Editing a minibinder against arsenate reductase

The target is arsenate reductase from Gemmatimonadota.

Target sequence: MADGAGEGVEVYWLPHCSTCVKAVAYLREKGVPIRGLRDLKAQPLSGDEVRDLANRVGGAEKLFSRRAMKYRKRGLHEQDLSEDDLRRLMAEEYTFVTRPVIVRGERATAGFSAKRIDELVR

Starting binder sequence: QFIFDAHLIAFKDFLKKNPKKSKEFVKDFKLEFDFIEKEEGEKPSADEAKEIVFETFNDVFEDDNEDMLEVLMGIDEEDLKNFMLELMKKQ

Folding the sequences together gives this model.
């Protein structure tokens, strides 16, 4: 019983996000247990959680969504943003986090890619 | 055949009852929709348009709109996209 949690994933999502819904459906089709679904709007990431997720996906730039409306609305697309800047922005505003984030242990993938999900849950 | 989508009708009624915020919502939607079209070289898909609706709606109408967010989830994506395109033309 003690080690059953090692096979499942945690998913960080928004329920209305069609890409997130597709990713959850894909995980269920493959029989991958989902141990948690975290609504990024209802329970935003702390600075520590952003840092942890960024490390697991391989960098803040891989976690940060340049498709977020506020990225353009605030003129950020015209600025030279450091990794520290990206982490700070994601901790302040949930829409900057790429959706979904799927975490298994020390690794994670951001966005929907069947290949990356397959690699994660292998 | 004339098809009524109860969810879309409810959304239209909500917007009519909230004219100032609805104008802001449509403006924000249009800015984002046009930006993505420029960046991608083609109009956002129905999936992308729905995500823009959710982002702009949440930003303008805040969290006390949970009932309408559920209504929006029930609207056919192509119908929602077409409706928003009509609203953009009137702005």
């Amino acid at each position: 019983m003690a080690d059953g949690a090692g096979e499942g994933v945690e998913v960080y999502w928004l329920p209305h996000c069609s890409t997130c819904v597709k990713a959850v459906a894909y995980l269920r089709e493959k029989g991958v247990p989902i141990r948690g679904l975290r609504d990024l709007k209802a329970q935003p990431l702390s600075g520590d959680e952003v840092r942890d997720l960024a490390n697991r996906v391989g960098g803040a730039e891989k976690l940060f969504s340049r498709r977020a409306m506020k990225y353009r609305k605030r003129g950020l697309h015209e600025q030279d943003l450091s990794e520290d800047d990206l982490r700070r922005l994601m901790a302040e505003e949930y829409t900057f986090v790429t959706r979904p984030v799927i975490v298994r242990g020390e690794r994670a993938t951001a966005g929907f890619s069947a290949k990356r999900i397959d690699e994660l849950v292998r | 055949q004339f098809i009524f989508d109860a969810h879309l009708i409810a959304f239209k009624d909500f917007l009519k009852k909230n004219p100032k915020k609805s104008k802001e919502f449509v403006k924000d939607f249009k800015l984002e929709f046009d930006f993505i079209e420029k960046e991608e070289g083609e109009k956002p898909s129905a999936d992308e348009a729905k995500e823009i609706v959710f982002e702009t709606f949440n930003d303008v109408f805040e969290d006390d709109n949970e009932d309408m967010l559920e209504v929006l989830m029930g609207i056919d994506e192509e119908d929602l996209k077409n409706f928003m395109l009509e609203l953009m033309k009137k702005q």

All structures and binding effects described here are predicted by computer, and none is a laboratory measurement.

Step 1 makes Asp59→Val in binder helix 3 and Glu77→Asn in helix 5. Modelled with the target, the variant appears to bind more weakly than the starting design, which remains the reference, meaning the best design so far. Each edit removes a negative charge, but neither design has a reliable placement on the target, so contacts cannot explain the loss.

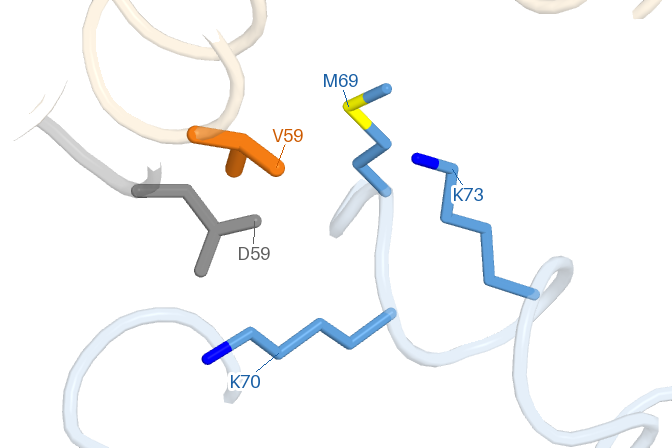
Binder edit Asp59→Val, with the old side chain in gray, the new one in orange, and target Met69, Lys70 and Lys73 in blue. These views use one predicted model apiece and draw its polar contacts as dashes; the description keeps to bonds found in a majority of the models.

Step 2 introduces Glu32→Asp in binder helix 2 and Asp47→Arg in helix 3, and predicted affinity falls. One edit shortens an acidic side chain and the other reverses a charge. With the binding position uncertain, neither can be tied to a lost contact.

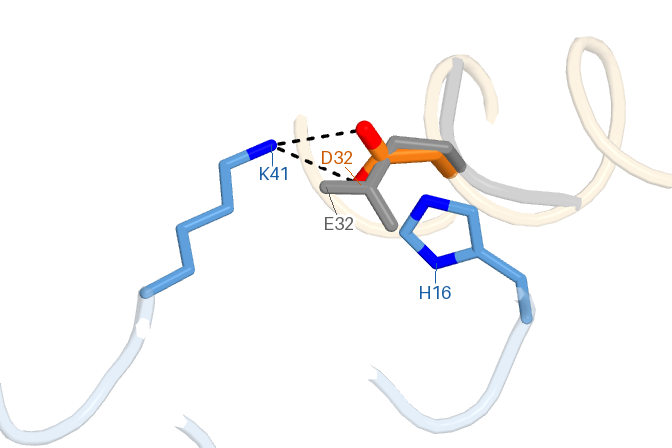
Glu32→Asp with target His16 and Lys41, the old binder overlaid on the new pose.

Step 3 combines Glu32→Leu in binder helix 2, Glu48→Trp and Asn58→Leu in helix 3, and Met73→Glu in helix 4. Computed recognition of the target is poorer than in the reference. Three polar side chains turn hydrophobic and a hydrophobic one gains a charge, but the model is too uncertain to show which matters.

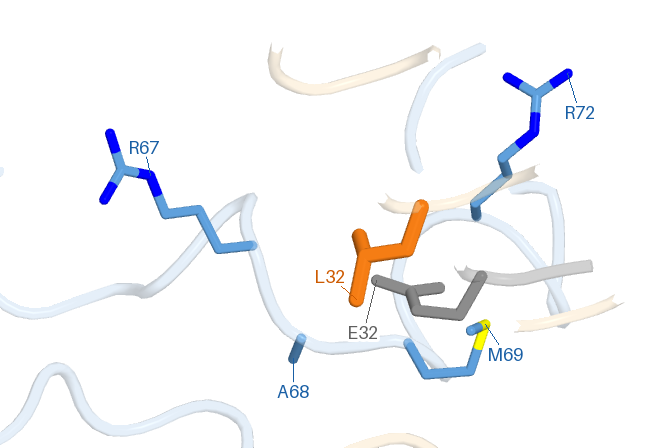
Glu32→Leu with target Arg67, Ala68, Met69 and Arg72.

Step 4 makes Glu40→Ala in binder helix 2 and Met73→Leu in helix 4. The modelled variant seems to bind about as well as the reference, and the edits are not kept. Leucine preserves methionine's hydrophobic character while alanine removes a charge, though no dependable contacts are available to compare.

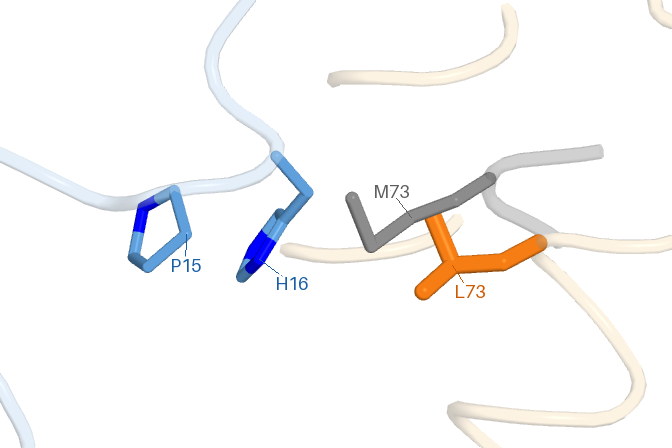
Met73→Leu with target Pro15 and His16.

Step 5 introduces Asp34→Leu in binder helix 2, Phe54→Val and Asp59→Thr in helix 3, and Glu77→Asp in helix 5. Predicted affinity drops. Valine and threonine branch near the backbone and tend to suit helices poorly, a possible cost that the unsettled complex cannot confirm.

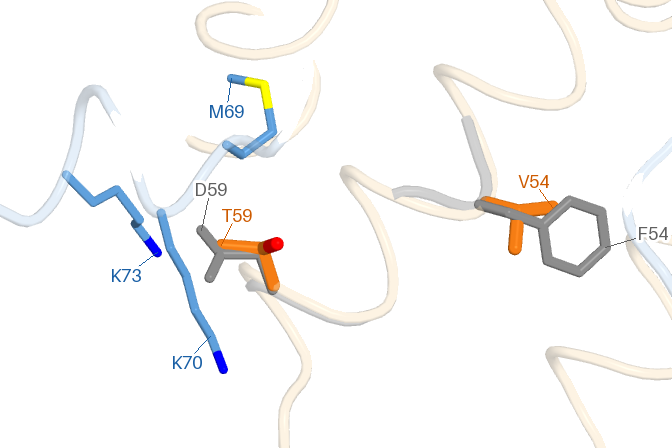
Asp59→Thr and Phe54→Val with target Met69, Lys70 and Lys73, the old binder overlaid on the new pose.

Step 6 tries Phe35→Arg and Glu40→Tyr in binder helix 2, Thr56→Met in helix 3, and Leu69→Lys in helix 4. The variant is predicted to recognize the target less well. Replacing hydrophobic residues with positive charges may disturb packing, but there is no trustworthy interface in which to check.

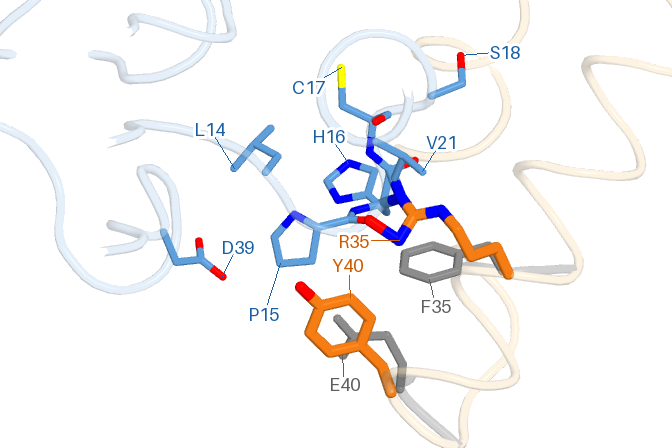
Phe35→Arg and Glu40→Tyr with target residues including His16, Cys17 and Ser18, the old binder overlaid on the new pose.

Step 7 makes Ile36→Glu in binder helix 2 and Phe54→Ala in helix 3. In the model, this looks like a weaker binder. Both edits remove hydrophobic surface, which might support either the fold or binding; the placement remains too doubtful to say.

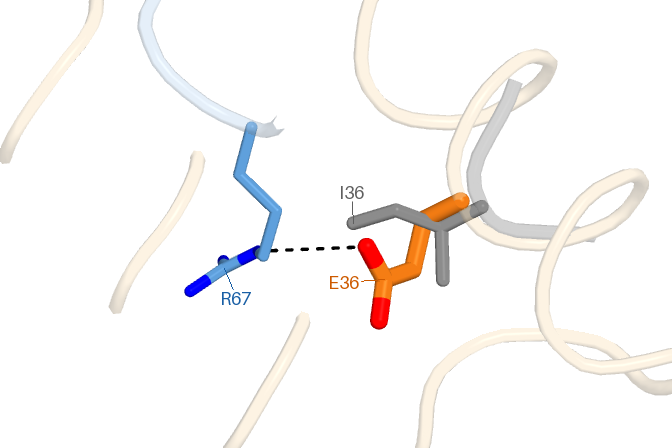
Ile36→Glu with target Arg67, the old binder overlaid on the new pose.

Step 8 introduces Asn58→Lys in binder helix 3 and Glu77→Gln in helix 5, and computed affinity declines. Both make the binder less negative, which may be unhelpful against a target rich in arginine and lysine, although no specific pairing can be identified.

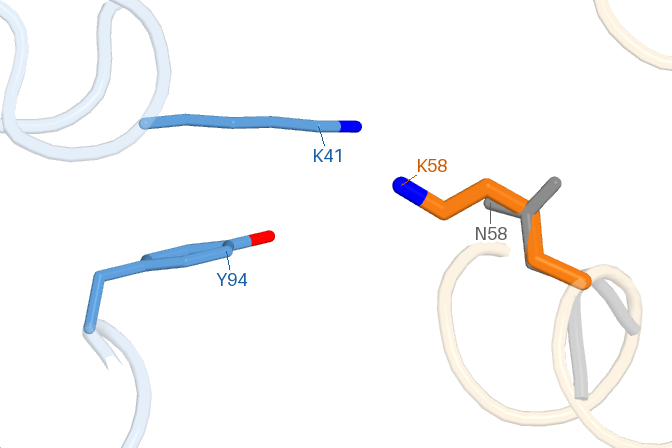
Asn58→Lys with target Lys41 and Tyr94, the old binder overlaid on the new pose.

Step 9 combines Phe35→Leu in binder helix 2 with Glu48→Phe, Glu51→Asp and Glu55→Phe in helix 3. Predicted recognition is worse than in the reference. Helix 3 trades two acids for aromatic rings and has another shortened. Their separate effects are unknown, and the binder still lacks a clear position.

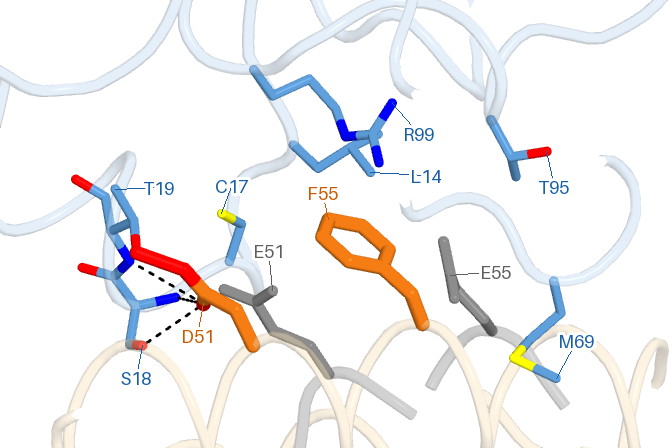
Glu51→Asp and Glu55→Phe with target residues including Ser18, Thr19, Met69 and Arg99.

Step 10 makes Asp28→Pro in binder helix 2 and Glu51→Gln in helix 3. Modelled binding seems essentially unchanged, so the reference stays. Proline usually strains a helix, but a tie between two uncertain complexes is little evidence that it is tolerated here.

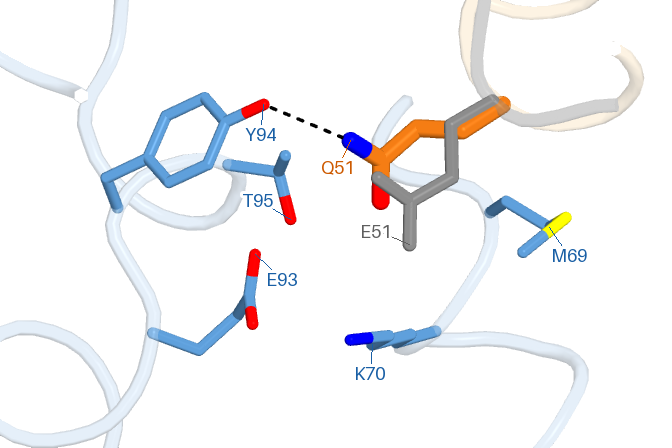
Glu51→Gln with target residues including Met69, Tyr94 and Thr95, the old binder overlaid on the new pose.

Step 11 introduces Glu55→Val in binder helix 3 and Asp63→Gln in a loop. Expected affinity goes down. Negative charge is again removed, with no reliable contacts to account for the result.

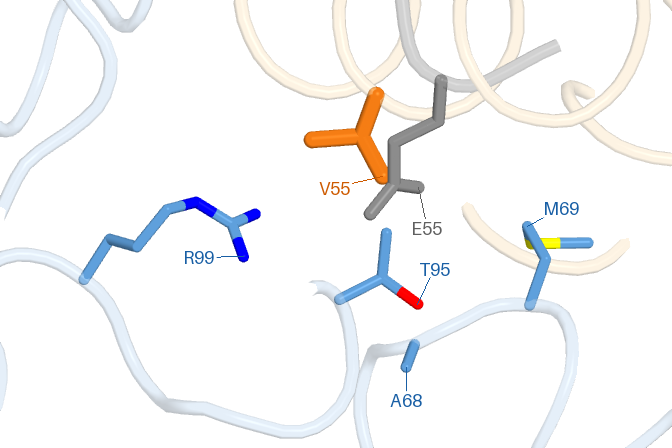
Glu55→Val with target Ala68, Met69, Thr95 and Arg99.

Step 12 tries Glu48→Ser, Phe54→Ser and Glu55→Leu in binder helix 3, with Glu77→Ile in helix 5. Computed recognition is poorer, and the starting design is still the reference. Three acids and an aromatic ring disappear together, and the poorly defined complex leaves the cause open.

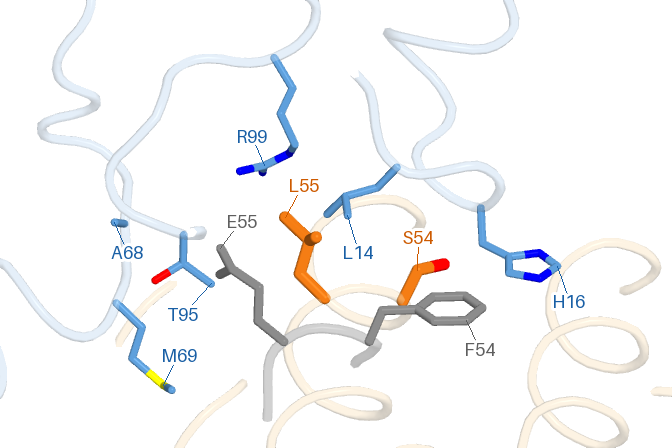
Glu55→Leu and Phe54→Ser with target residues including His16, Met69, Thr95 and Arg99.

Step 13 makes Glu32→Asn in binder helix 2 and Glu51→Asp in helix 3. Modelled with the target, the variant appears to be a far stronger binder and becomes the reference.

The binder now has a well-defined position. Its Asn32 rests against target Met69 and hydrogen bonds to target Arg72. Its Asp51 sits against target Cys17 and Ser18, hydrogen bonding to the Ser18 backbone and to Thr19. A short carboxylate is well suited to accepting hydrogen bonds from backbone amides and hydroxyls near the start of a helix, so this may be an anchor. Neither edit is isolated, however, and Glu51→Asp was also in the losing step 9, so any benefit depends on the rest of the binder.

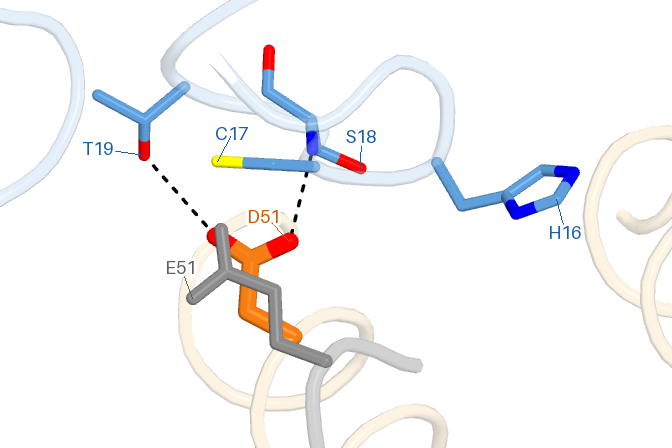
Glu51→Asp with target His16, Cys17, Ser18 and Thr19.

Step 14 introduces Lys50→Gln and Asp51→Tyr in binder helix 3. Predicted affinity falls, and both are discarded. Where Lys50 only grazes target Ser18, Gln50 lies against it and hydrogen bonds to the target His16 backbone. Tyr51, though, gives up the aspartate's bonds to target Ser18 and Thr19, and instead touches and hydrogen bonds to target Arg99. Binder Glu55 also loses contact with target Ala68 and its bond to the Met69 backbone, and binder Asp59 leaves target Met69. The bulky ring probably cannot occupy the aspartate's site and unsettles helix 3.

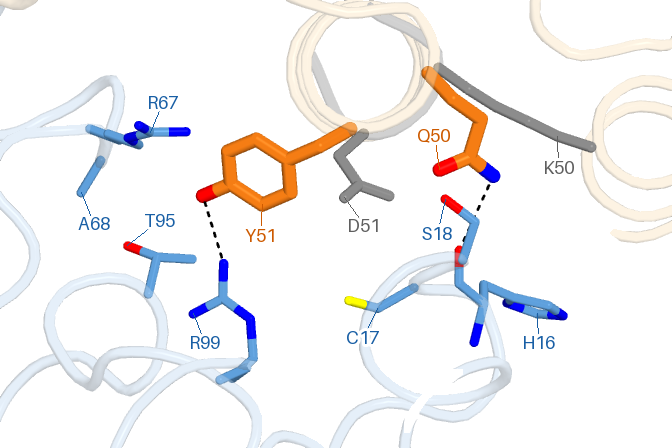
Asp51→Tyr and Lys50→Gln with target residues including His16, Cys17, Ser18 and Arg99.

Step 15 pairs Phe54→Val in binder helix 3 with Glu77→Asp in helix 5. Predicted recognition is greatly improved, and this is the new reference. Val54 touches target His16, as the phenylalanine did. Binder position 77 exchanges a hydrogen bond to target Ser18 for a salt bridge with target Lys22. Elsewhere, binder Lys50 settles against target Ser18, and binder Met73 against target Cys17. The smaller side chains may allow a closer approach, though their shares cannot be separated. Both edits also appeared in the losing step 5, with other companions and before Asn32 and Asp51 were present.

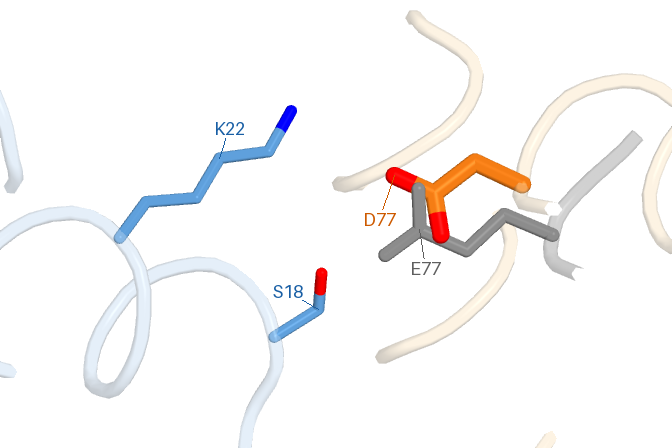
Glu77→Asp with target Ser18 and Lys22.

Step 16 makes Leu31→Ala in binder helix 2 and Asp47→Ala, Asn58→Glu and Asp59→Tyr in helix 3. The modelled variant seems a stronger binder, and all four edits are carried forward.

Binder Glu58 forms a salt bridge with target Lys41, where asparagine had no lasting contact. Tyr59 loses the aspartate's salt bridge to target Lys73 but spreads across target Met69, Lys70 and Lys73, whose long carbon chains suit an aromatic ring. Binder Asp77 also gains a hydrogen bond to target Ser18. Against this, Ala31 hardly reaches target Arg72, which the leucine leaned on, and Ala47 touches target Lys22 without the former salt bridge. The gains apparently outweigh the losses, but no single edit can be credited.

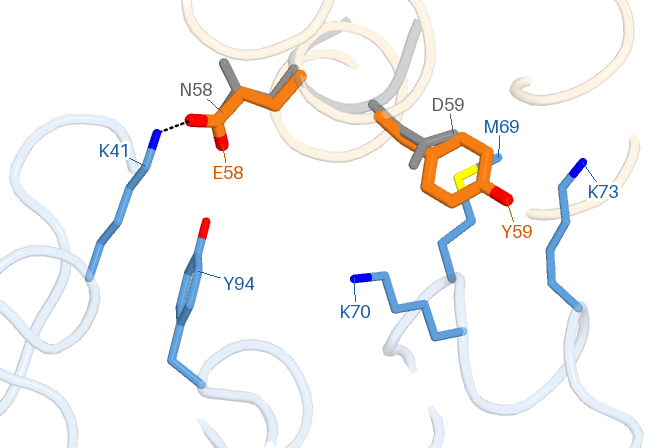
Asp59→Tyr and Asn58→Glu with target Lys41, Met69, Lys70, Lys73 and Tyr94.

Step 17 introduces Asp28→Ile and Phe35→Tyr in binder helix 2. Computed affinity falls sharply, and the reference stays. Ile28 still touches target Met69 but cannot keep the salt bridge to target Lys73. Tyr35 retains the phenylalanine's contacts with target Arg72 and His77 while losing Tyr71, perhaps because the hydroxyl shifts the ring. The effect reaches helix 3: binder Glu55 loses target Thr95 and its salt bridge to Arg99, and binder Tyr59 loses target Lys70. Either edit, or both, could be responsible.

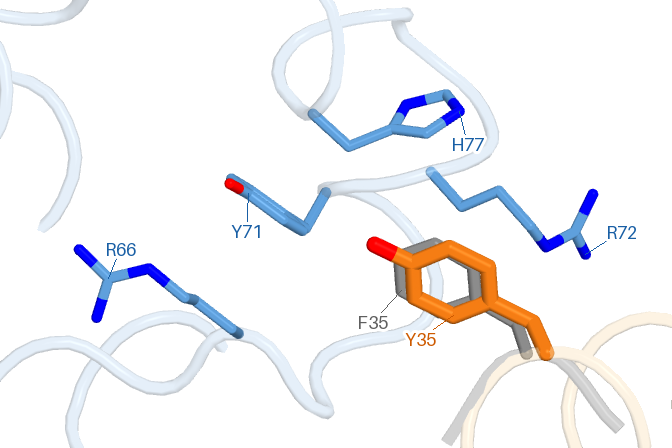
Phe35→Tyr with target Arg66, Tyr71, Arg72 and His77.

Step 18 tries Asp51→Glu and Tyr59→Asp in binder helix 3. Predicted recognition is far poorer than in the reference, and neither edit is kept. Glu51 still hydrogen bonds to target Thr19, but loses the backbone bonds to Ser18 and Thr19 and the close fit against Cys17 and Ser18. The charge is unchanged, so the extra length probably spoils the geometry. Asp59 regains its salt bridge to target Lys73 and still touches Met69, but lacks the ring's broad contact. Binder Glu55 picks up target Ala68 while losing its salt bridge to Arg99. The cost cannot be divided between the edits.

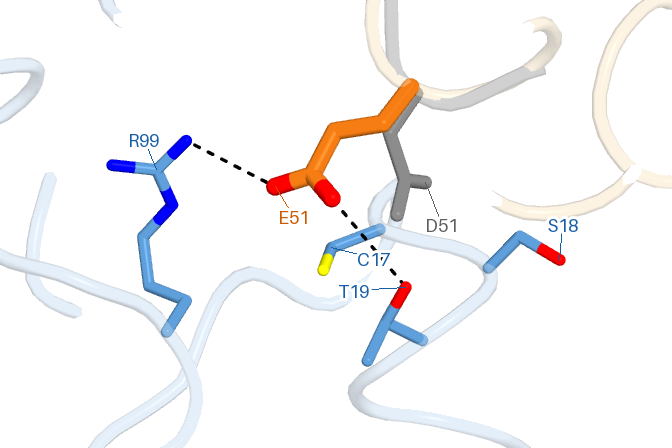
Asp51→Glu with target Cys17, Ser18, Thr19 and Arg99.

The best design overall is the reference from step 16, carrying Leu31→Ala, Glu32→Asn, Asp47→Ala, Glu51→Asp, Phe54→Val, Asn58→Glu, Asp59→Tyr and Glu77→Asp. It is predicted to bind far better than the starting design, with a confidently modelled interface.

Final binder sequence: QFIFDAHLIAFKDFLKKNPKKSKEFVKDFKANFDFIEKEEGEKPSAAEAKDIVVETFEYVFEDDNEDMLEVLMGIDDEDLKNFMLELMKKQ

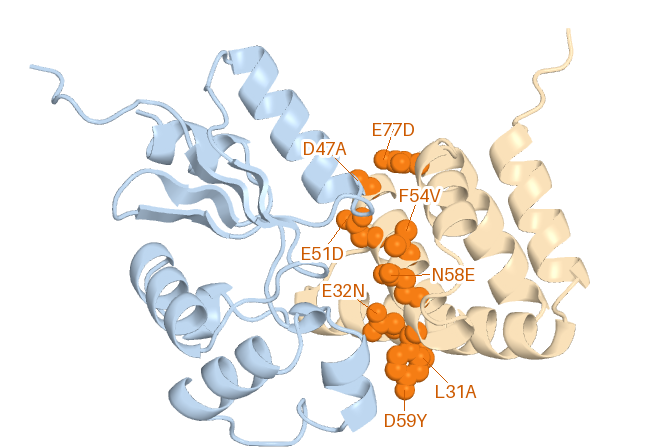
The whole final complex, with the target in pale blue, the binder in pale orange, and side chains that differ from the start as orange spheres.

Against this target, the predictions favor a short acid at binder position 51, where aspartate meets the backbone of target Ser18 and Thr19. They also favor acids facing the surrounding positive residues: binder Asp28 with target Lys73, Glu40 and Glu48 with target Arg67, Glu55 with target Arg99, Glu58 with target Lys41, and Asp77 with target Lys22. Not every salt bridge is needed, since the best design gives up those at binder positions 47 and 59.

Close packing completes the favored interface. Binder Asp28, Asn32, Glu55, Thr56 and Tyr59 surround target Met69. Phenylalanine at binder position 35 lies against target Tyr71, Arg72 and His77, while the tyrosine at 59 covers neighboring target lysines. Around target His16, the binder supplies hydrophobic Leu69 and Met73 and a hydrogen bond from Glu70.

The predictions argue against a longer or bulkier residue at binder position 51, against removing the acid at 28 while adding a hydroxyl at 35, and against changes that pull binder Glu55 from target Arg99. Every step changes several residues, so these preferences are inferences from combined edits and modelled contacts.